Side chains at the interface of a minibinder and RsfS

How can a small helical protein cover a surface that mixes aromatic and aliphatic side chains with acidic ones? Nonpolar groups benefit from burial, whereas charged groups need water or a partner. This is the problem posed by a site on the ribosomal silencing factor RsfS from Alphaproteobacteria.

Target sequence: MESLLSTQRVVTTPSPSKSSAKSQKAAKALSDFLQHVLDENSAQDVIEIDIRGKSSVADYMLVASGRSNRHVSALSDYVLRALKEEGYKDIGVEGQEGCDWVLVDVGDVILHIFRPEVRVFYNIEKIWSVPLPDGLQNIAEEAPSDPE

Starting minibinder, 81 residues: SEAKIQRVTTEATITMMLMLYQLEEEPNPTKGILDLLEKFLRRKIRMLERLRARSPDKEFYDHQIRRAEEMLRRLERVRNR

Modelled complex:
């Protein structure tokens, strides 16, 4: 008798054990993929920050710089195209109109692309290395709709 | 999708708030950094107003606008220290 059937009965709890080795490997692979896309397109100062345990929003944060509005725009376009070709459907994007800061949300990985004059965000990346301030934790639980 | 828009909108707000927290702790923030955060906050308010106009969930965007306006007021206090 195959023991695989008994393993299947142990737990069907869904889900989203994000800390499993398989889940972590998939998130890291996505981060590595995006870093490659950024490097191939001449992004500057690409940094990965492990935010597991600091935030439940994502596993990794990537930060990169583009040299101009045009370069930031191109980087964001290359990233979005590469993600869609890999079959990702859950992509949030903000800031493409201004192209001095673009935010791309791929679920387990969050990517920031900045113009050089916003290098202060390197210091903001260090803040993500510590627990979030109290006021910021409340934002994630903010309900948009009125109870009444 | 509306859910994806609201998620990324919140992430951008968190990022700006982290920047503001850093500036509030900095004894001598540069004018350039203060001007940069103000620019992002004002642009975000304009974007939120456009999103609000097209969304069935206007209260979410009203809350986000109020938060951005509060951050602008806090930033002005930092500038005038």
């Amino acid at each position: 008798m195959e023991s695989l059937l008994s393993t299947q009965r142990v737990v069907t709890t869904p889900s989203p054990s994000k800390s499993s080795a398989k889940s972590q490997k998939a998130a890291k692979a996505l981060s590595d993929f995006l870093q490659h896309v950024l490097d191939e397109n001449s992004a500057q100062d690409v940094i990965e920050i492990d935010i597991r345990g600091k935030s439940s929003v994502a596993d990794y944060m990537l930060v990169a710089s583009g040299r101009s509005n045009r370069h930031v725009s191109a980087l964001s376009d290359y990233v979005l195209r590469a993600l869609k070709e890999e079959g990702y459907k859950d992509i949030g994007v903000e800031g493409q109109e201004g192209c001095d800061w673009v935010l791309v949300d791929v679920g387990d990985v969050i990517l920031h692309i900045f113009r050089p004059e916003v290098r202060v965000f390197y210091n903001i990346e260090k803040i993500w290395s510590v627990p979030l301030p109290d006021g910021l934790q409340n934002i994630a639980e903010e309900a948009p709709s009125d109870p009444e | 999708s509306e859910a994806k828009i609201q998620r990324v909108t919140t992430e951008a707000t968190i990022t700006m708030m982290l920047m503001l927290y850093q500036l509030e702790e900095e004894p001598n923030p540069t004018k350039g950094i203060l001007d940069l955060l103000e620019k992002f906050l004002r642009r975000k308010i304009r974007m939120l107003e456009r999103l609000r106009a097209r969304s069935p969930d206007k209260e979410f965007y009203d809350h986000q606008i109020r938060r951005a306006e509060e951050m602008l007021r806090r930033l002005e206090r930092v500038r005038n220290r």

Every complex here is a computed model, so every binding outcome is a prediction rather than a measurement. Each mutation is made in the best binder so far, called the template, and compared with it.

What happens with Met16Tyr, in the binder's first helix?

Result: The mutant ranks worse. Methionine and tyrosine both rest against target Trp101, so the contacts do not explain the difference. A flexible chain may fit beside the indole more easily than a rigid ring.

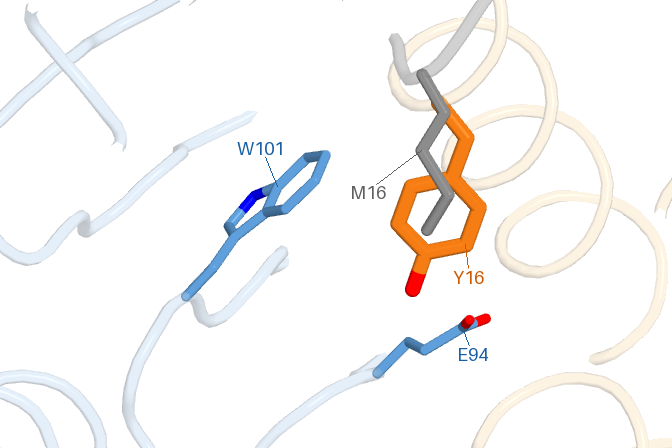
Met16Tyr beside target Glu94 and Trp101, with the old side chain gray, the new one orange and target residues blue. These views use one predicted model apiece and draw its polar contacts as dashes; the text goes by what most predictions agree on, which may be fewer bonds.

How does Thr9Tyr, in the same helix, fare?

Result: It is computed to be strongly unfavorable. Threonine only grazes target Glu94, whereas tyrosine lies against it and forms a hydrogen bond. Contacts appear elsewhere too, but binder Val8 loses target Val93 and binder Met47 loses Glu94, suggesting that the ring disturbs neighboring packing.

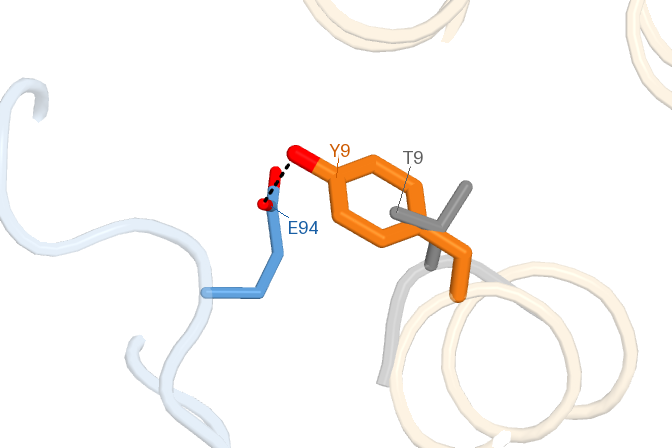
Thr9Tyr beside target Glu94.

What does Arg7Ile do in the first helix?

Result: This mutant ranks far worse. Arginine forms a salt bridge with target Asp105 and hydrogen bonds to the backbone of target Val57 and Gly107. An isoleucine side chain can do neither, and the binder cannot be placed reliably.

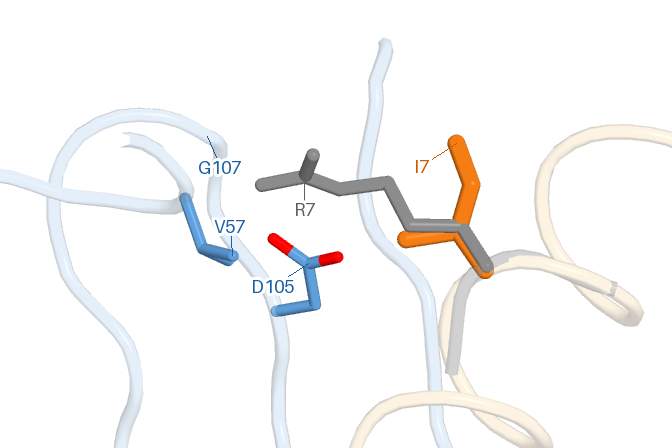
Arg7Ile overlaid on the template pose, with target Val57, Asp105 and Gly107.

In the second helix, how does Phe40Leu compare?

Result: The ranking is about the same. Phenylalanine sits against target Trp101 and Val118, while leucine only brushes target Asp100 and Trp101. New contacts from binder Ala12 to target Glu94 and binder Met19 to Trp101 may compensate.

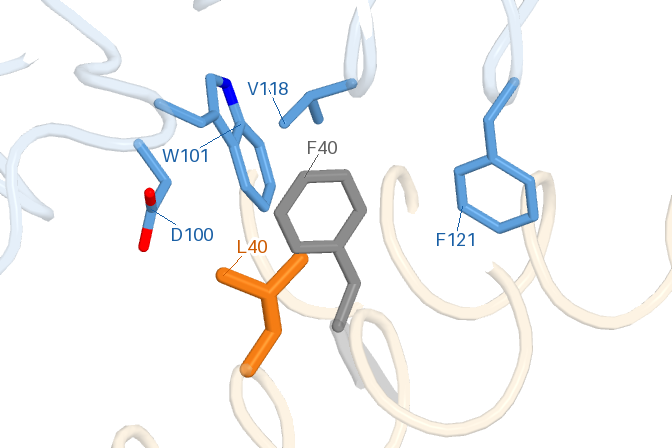
Phe40Leu among target Asp100, Trp101, Val118 and Phe121.

What follows from Arg43Ala, one turn further along?

Result: The mutation is computed to be neutral. Arginine pairs with target Asp100, and alanine has no lasting contact, so this salt bridge appears dispensable.

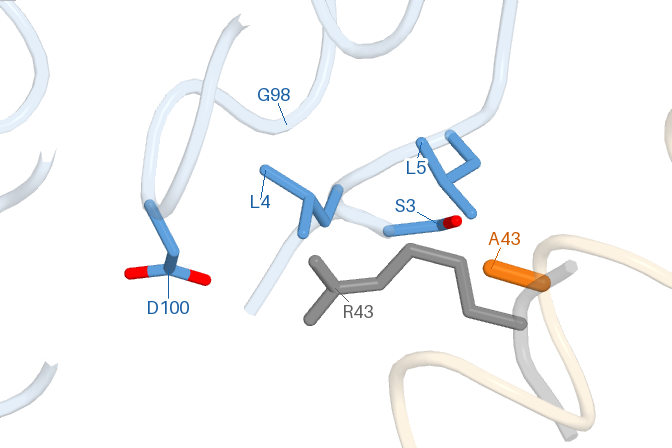
Arg43Ala with nearby target residues, including Gly98 and Asp100.

How does the third helix respond to His63Arg?

Result: The mutant ranks level with the template. Histidine skims target Glu142, Ala143 and Pro144, and arginine forms a salt bridge with Glu142. Competition from water may leave that pair little net value.

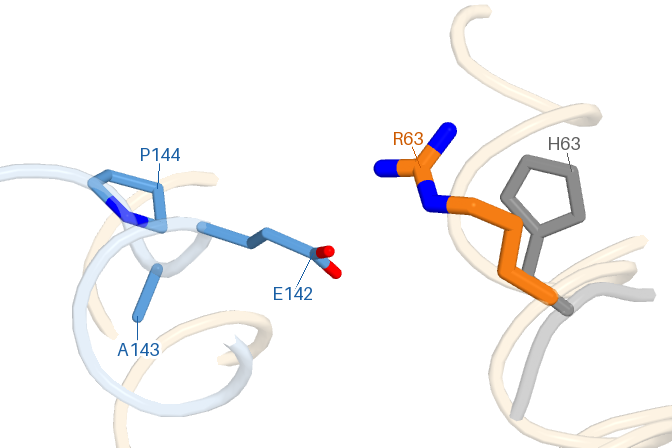
His63Arg near target Glu142, Ala143 and Pro144.

What is the effect of Arg7Met?

Result: It is computed to be highly unfavorable. Methionine is long and flexible like arginine, but offers no charge for target Asp105 and no side-chain donors for the target backbone. No dependable bound arrangement emerges, suggesting that length is not enough.

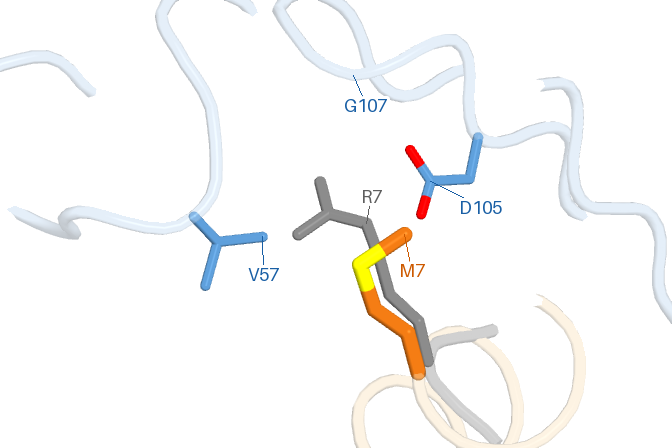
Arg7Met overlaid on the template pose, with target Val57, Asp105 and Gly107.

Where does Thr9Ile rank?

Result: It ranks worse. Both residues make only glancing contact with target Glu94, which leaves the cause unclear. Since tyrosine also ranks lower, the position may prefer a small side chain.

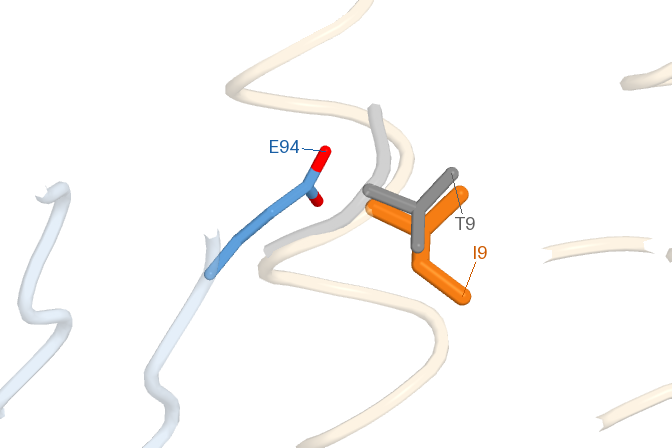
Thr9Ile beside target Glu94.

How does Arg7Ser compare with the template?

Result: The mutant ranks far worse, and its placement is uncertain. Serine can form hydrogen bonds, but it is uncharged and probably too short to link target Asp105 with the Val57 and Gly107 backbone as arginine does.

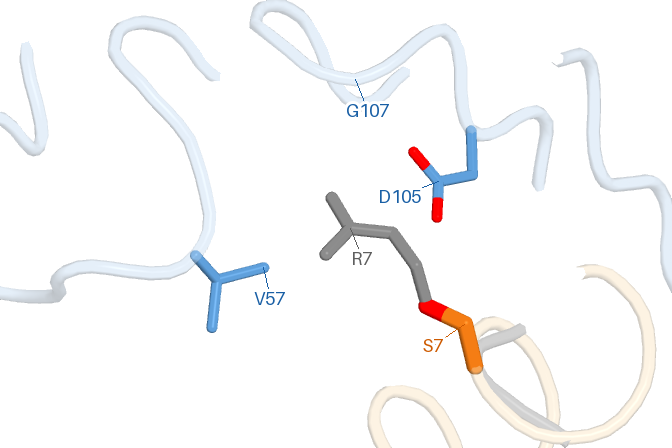
Arg7Ser overlaid on the template pose, with target Val57, Asp105 and Gly107.

What happens with Ile33Gln, in the second helix of the starting design?

Result: It ranks far better and becomes the template. Isoleucine has no steady partner, whereas glutamine lies against target Phe121 and hydrogen bonds to its backbone, while its own backbone bonds to target Tyr122. Binder Leu23 also gains contact with Tyr122. The amide plausibly anchors this edge of the interface as a hydrocarbon cannot.

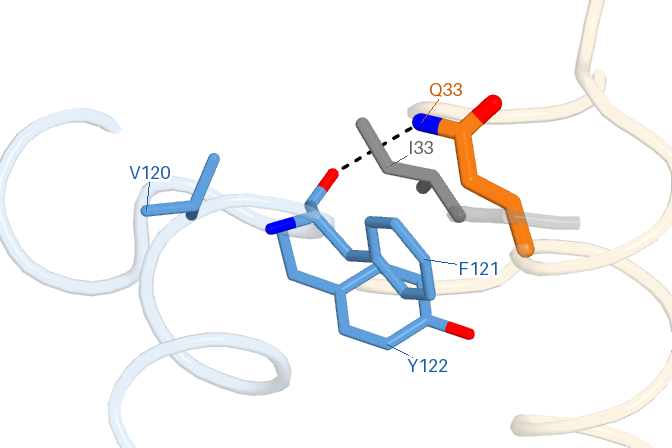
Ile33Gln beside target Val120, Phe121 and Tyr122.

With Gln33 in place, what does Leu23Arg do in the first helix?

Result: The change is computed to be strongly unfavorable. Leucine nestles against target Tyr122, while the arginine mutant has no reliable docking position. A long, charged chain probably suits this nonpolar contact poorly.

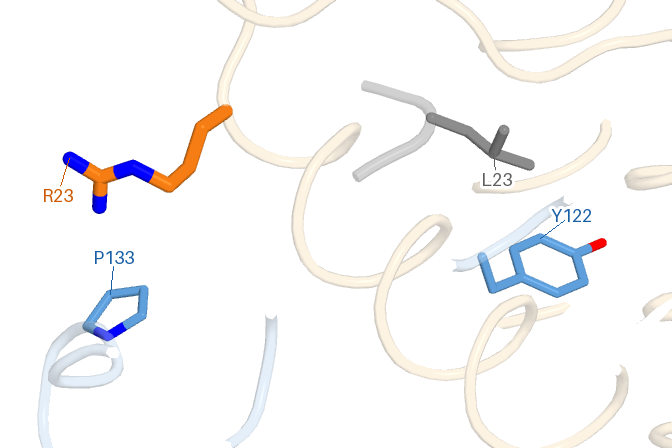
Leu23Arg overlaid on the template pose, with target Tyr122 and Pro133.

How does Arg50His, in the second helix, fare?

Result: The ranking hardly moves. The salt bridge to target Glu97 disappears and histidine finds no steady partner. Either the bridge matters little, or new contacts from binder Ser1 and Lys4 to target Asp90 and Asp105, respectively, offset it.

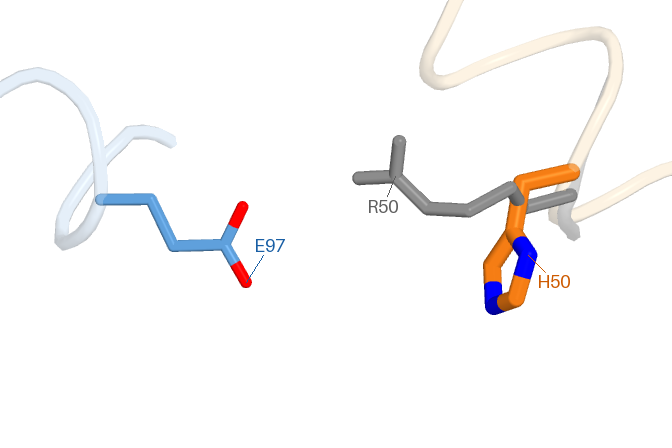
Arg50His near target Glu97.

What is the outcome of Arg43Phe?

Result: This mutant ranks far worse. The bridge to target Asp100 goes, phenylalanine gains no stable contact, and the binder shifts. Binder Arg7 loses packing with target Val57 and Gly107, as does binder Leu18 with target Trp128. Because alanine is tolerated here, albeit in the earlier template, the bulky ring is a likelier cause than the missing charge.

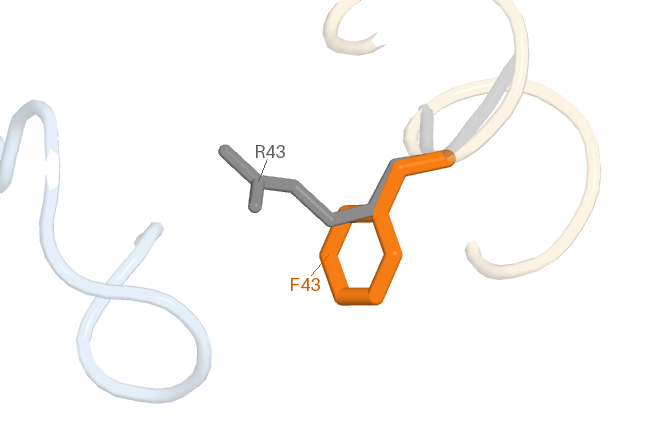
Arg43Phe, with the template binder overlaid on the mutant's pose.

What does Arg7Ile do in the template carrying Gln33?

Result: Again it ranks far worse, with no trustworthy bound model. Gln33 apparently cannot make up for arginine's salt bridge to target Asp105 and its bonds to the target backbone.

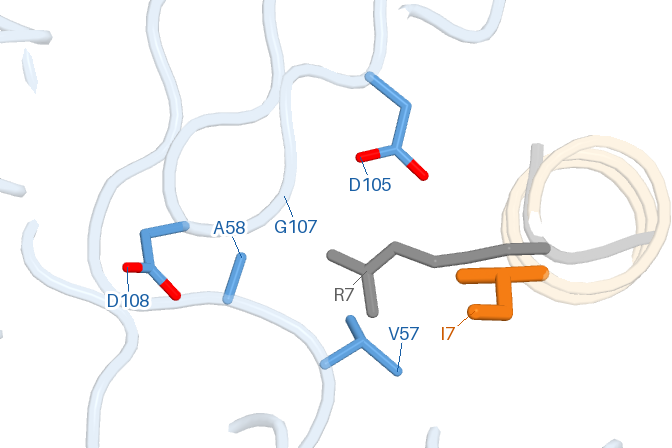
Arg7Ile overlaid on the template pose, with target residues including Val57, Asp105 and Gly107.

How does Gln22Gly, in the first helix, compare?

Result: It is computed to be very unfavorable, and the binder's position becomes uncertain. Glutamine hydrogen bonds to the backbone of target Tyr122 and rests against that residue and target Ile127. Glycine removes the side chain responsible and may also loosen the helix.

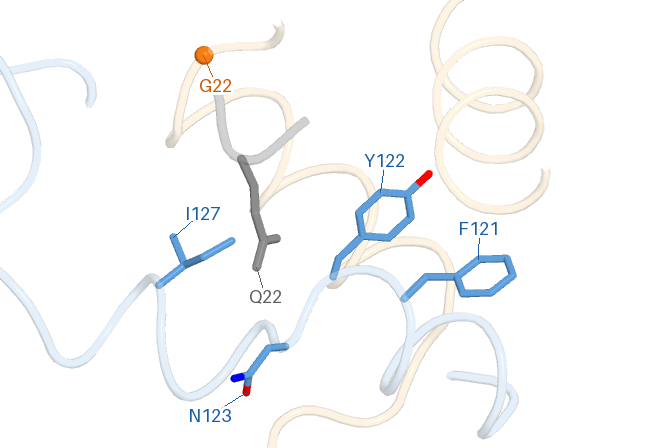
Gln22Gly overlaid on the template pose, with target Phe121, Tyr122, Asn123 and Ile127.

What follows from Glu11Ile, in the same helix?

Result: The mutant ranks better and is carried forward as the template. Glutamate touches target Asp105 and Ile110, bringing two negative charges together. Isoleucine keeps both contacts and adds target Leu103, while binder Ile14 reaches target Leu132. Relief of repulsion and a better nonpolar fit probably outweigh some packing lost by binder Lys4 and Arg7.

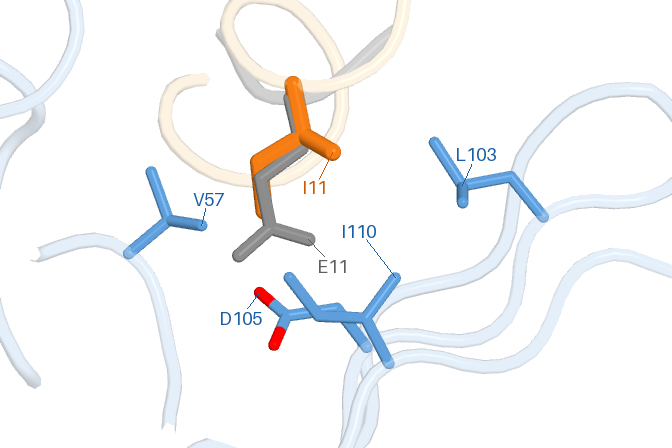
Glu11Ile among target Val57, Leu103, Asp105 and Ile110.

Where does Arg50Val rank against this template?

Result: The two rank about equally. Valine, like histidine, gives up the bridge to target Glu97 without a replacement contact, which suggests that the pair contributes little.

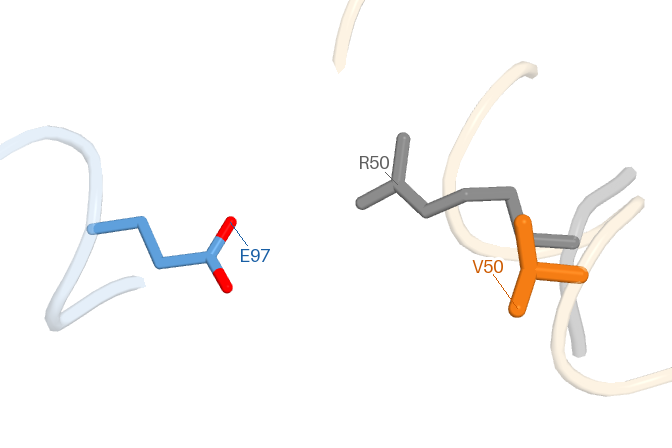
Arg50Val near target Glu97.

What is the effect of Met17Ala, in the first helix?

Result: It is computed to be roughly neutral, and the template stays. Alanine still meets target Leu136, so methionine's extra length seems unnecessary.

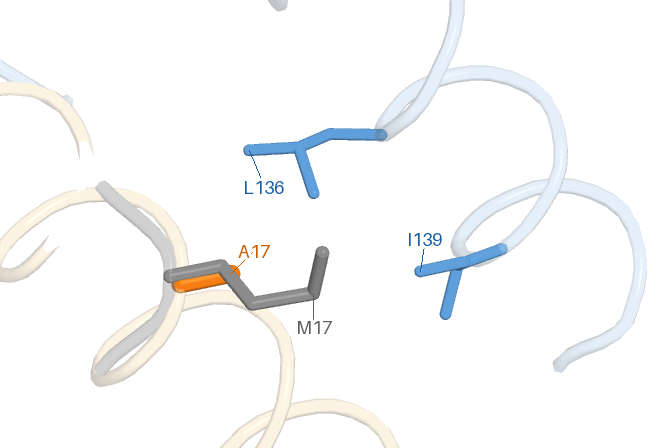
Met17Ala beside target Leu136 and Ile139.

The best design overall carries Glu11Ile and Ile33Gln. It ranks far better than the start, and its interface is predicted with confidence.

Final sequence: SEAKIQRVTTIATITMMLMLYQLEEEPNPTKGQLDLLEKFLRRKIRMLERLRARSPDKEFYDHQIRRAEEMLRRLERVRNR

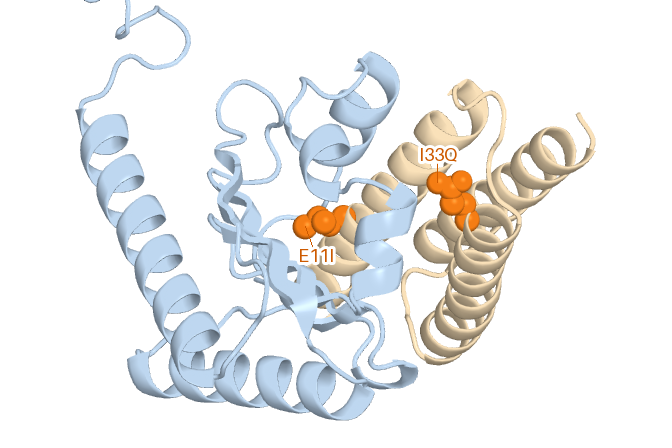
The final complex, with the target pale blue, the binder pale orange and the side chains that differ from the start as orange spheres.

For this target, the predictions favor polar side chains that reach its backbone: binder Arg7 at target Val57 and Gly107, with a salt bridge to Asp105, and binder Gln22 and Gln33 at target Tyr122 and Phe121, respectively. Beside these they favor nonpolar packing, with binder Ile11 against target Leu103 and Ile110, and binder Leu23 against target Tyr122. Methionine is preferred to tyrosine at binder position 16, beside target Trp101.

On the binder, the predictions disfavor replacing Arg7, placing an acid at 11, arginine at 23 or glycine at 22, enlarging position 9, and putting phenylalanine at 43. They tolerate smaller side chains at 17 and 40, and give little weight to salt bridges from 43, 50 and 63.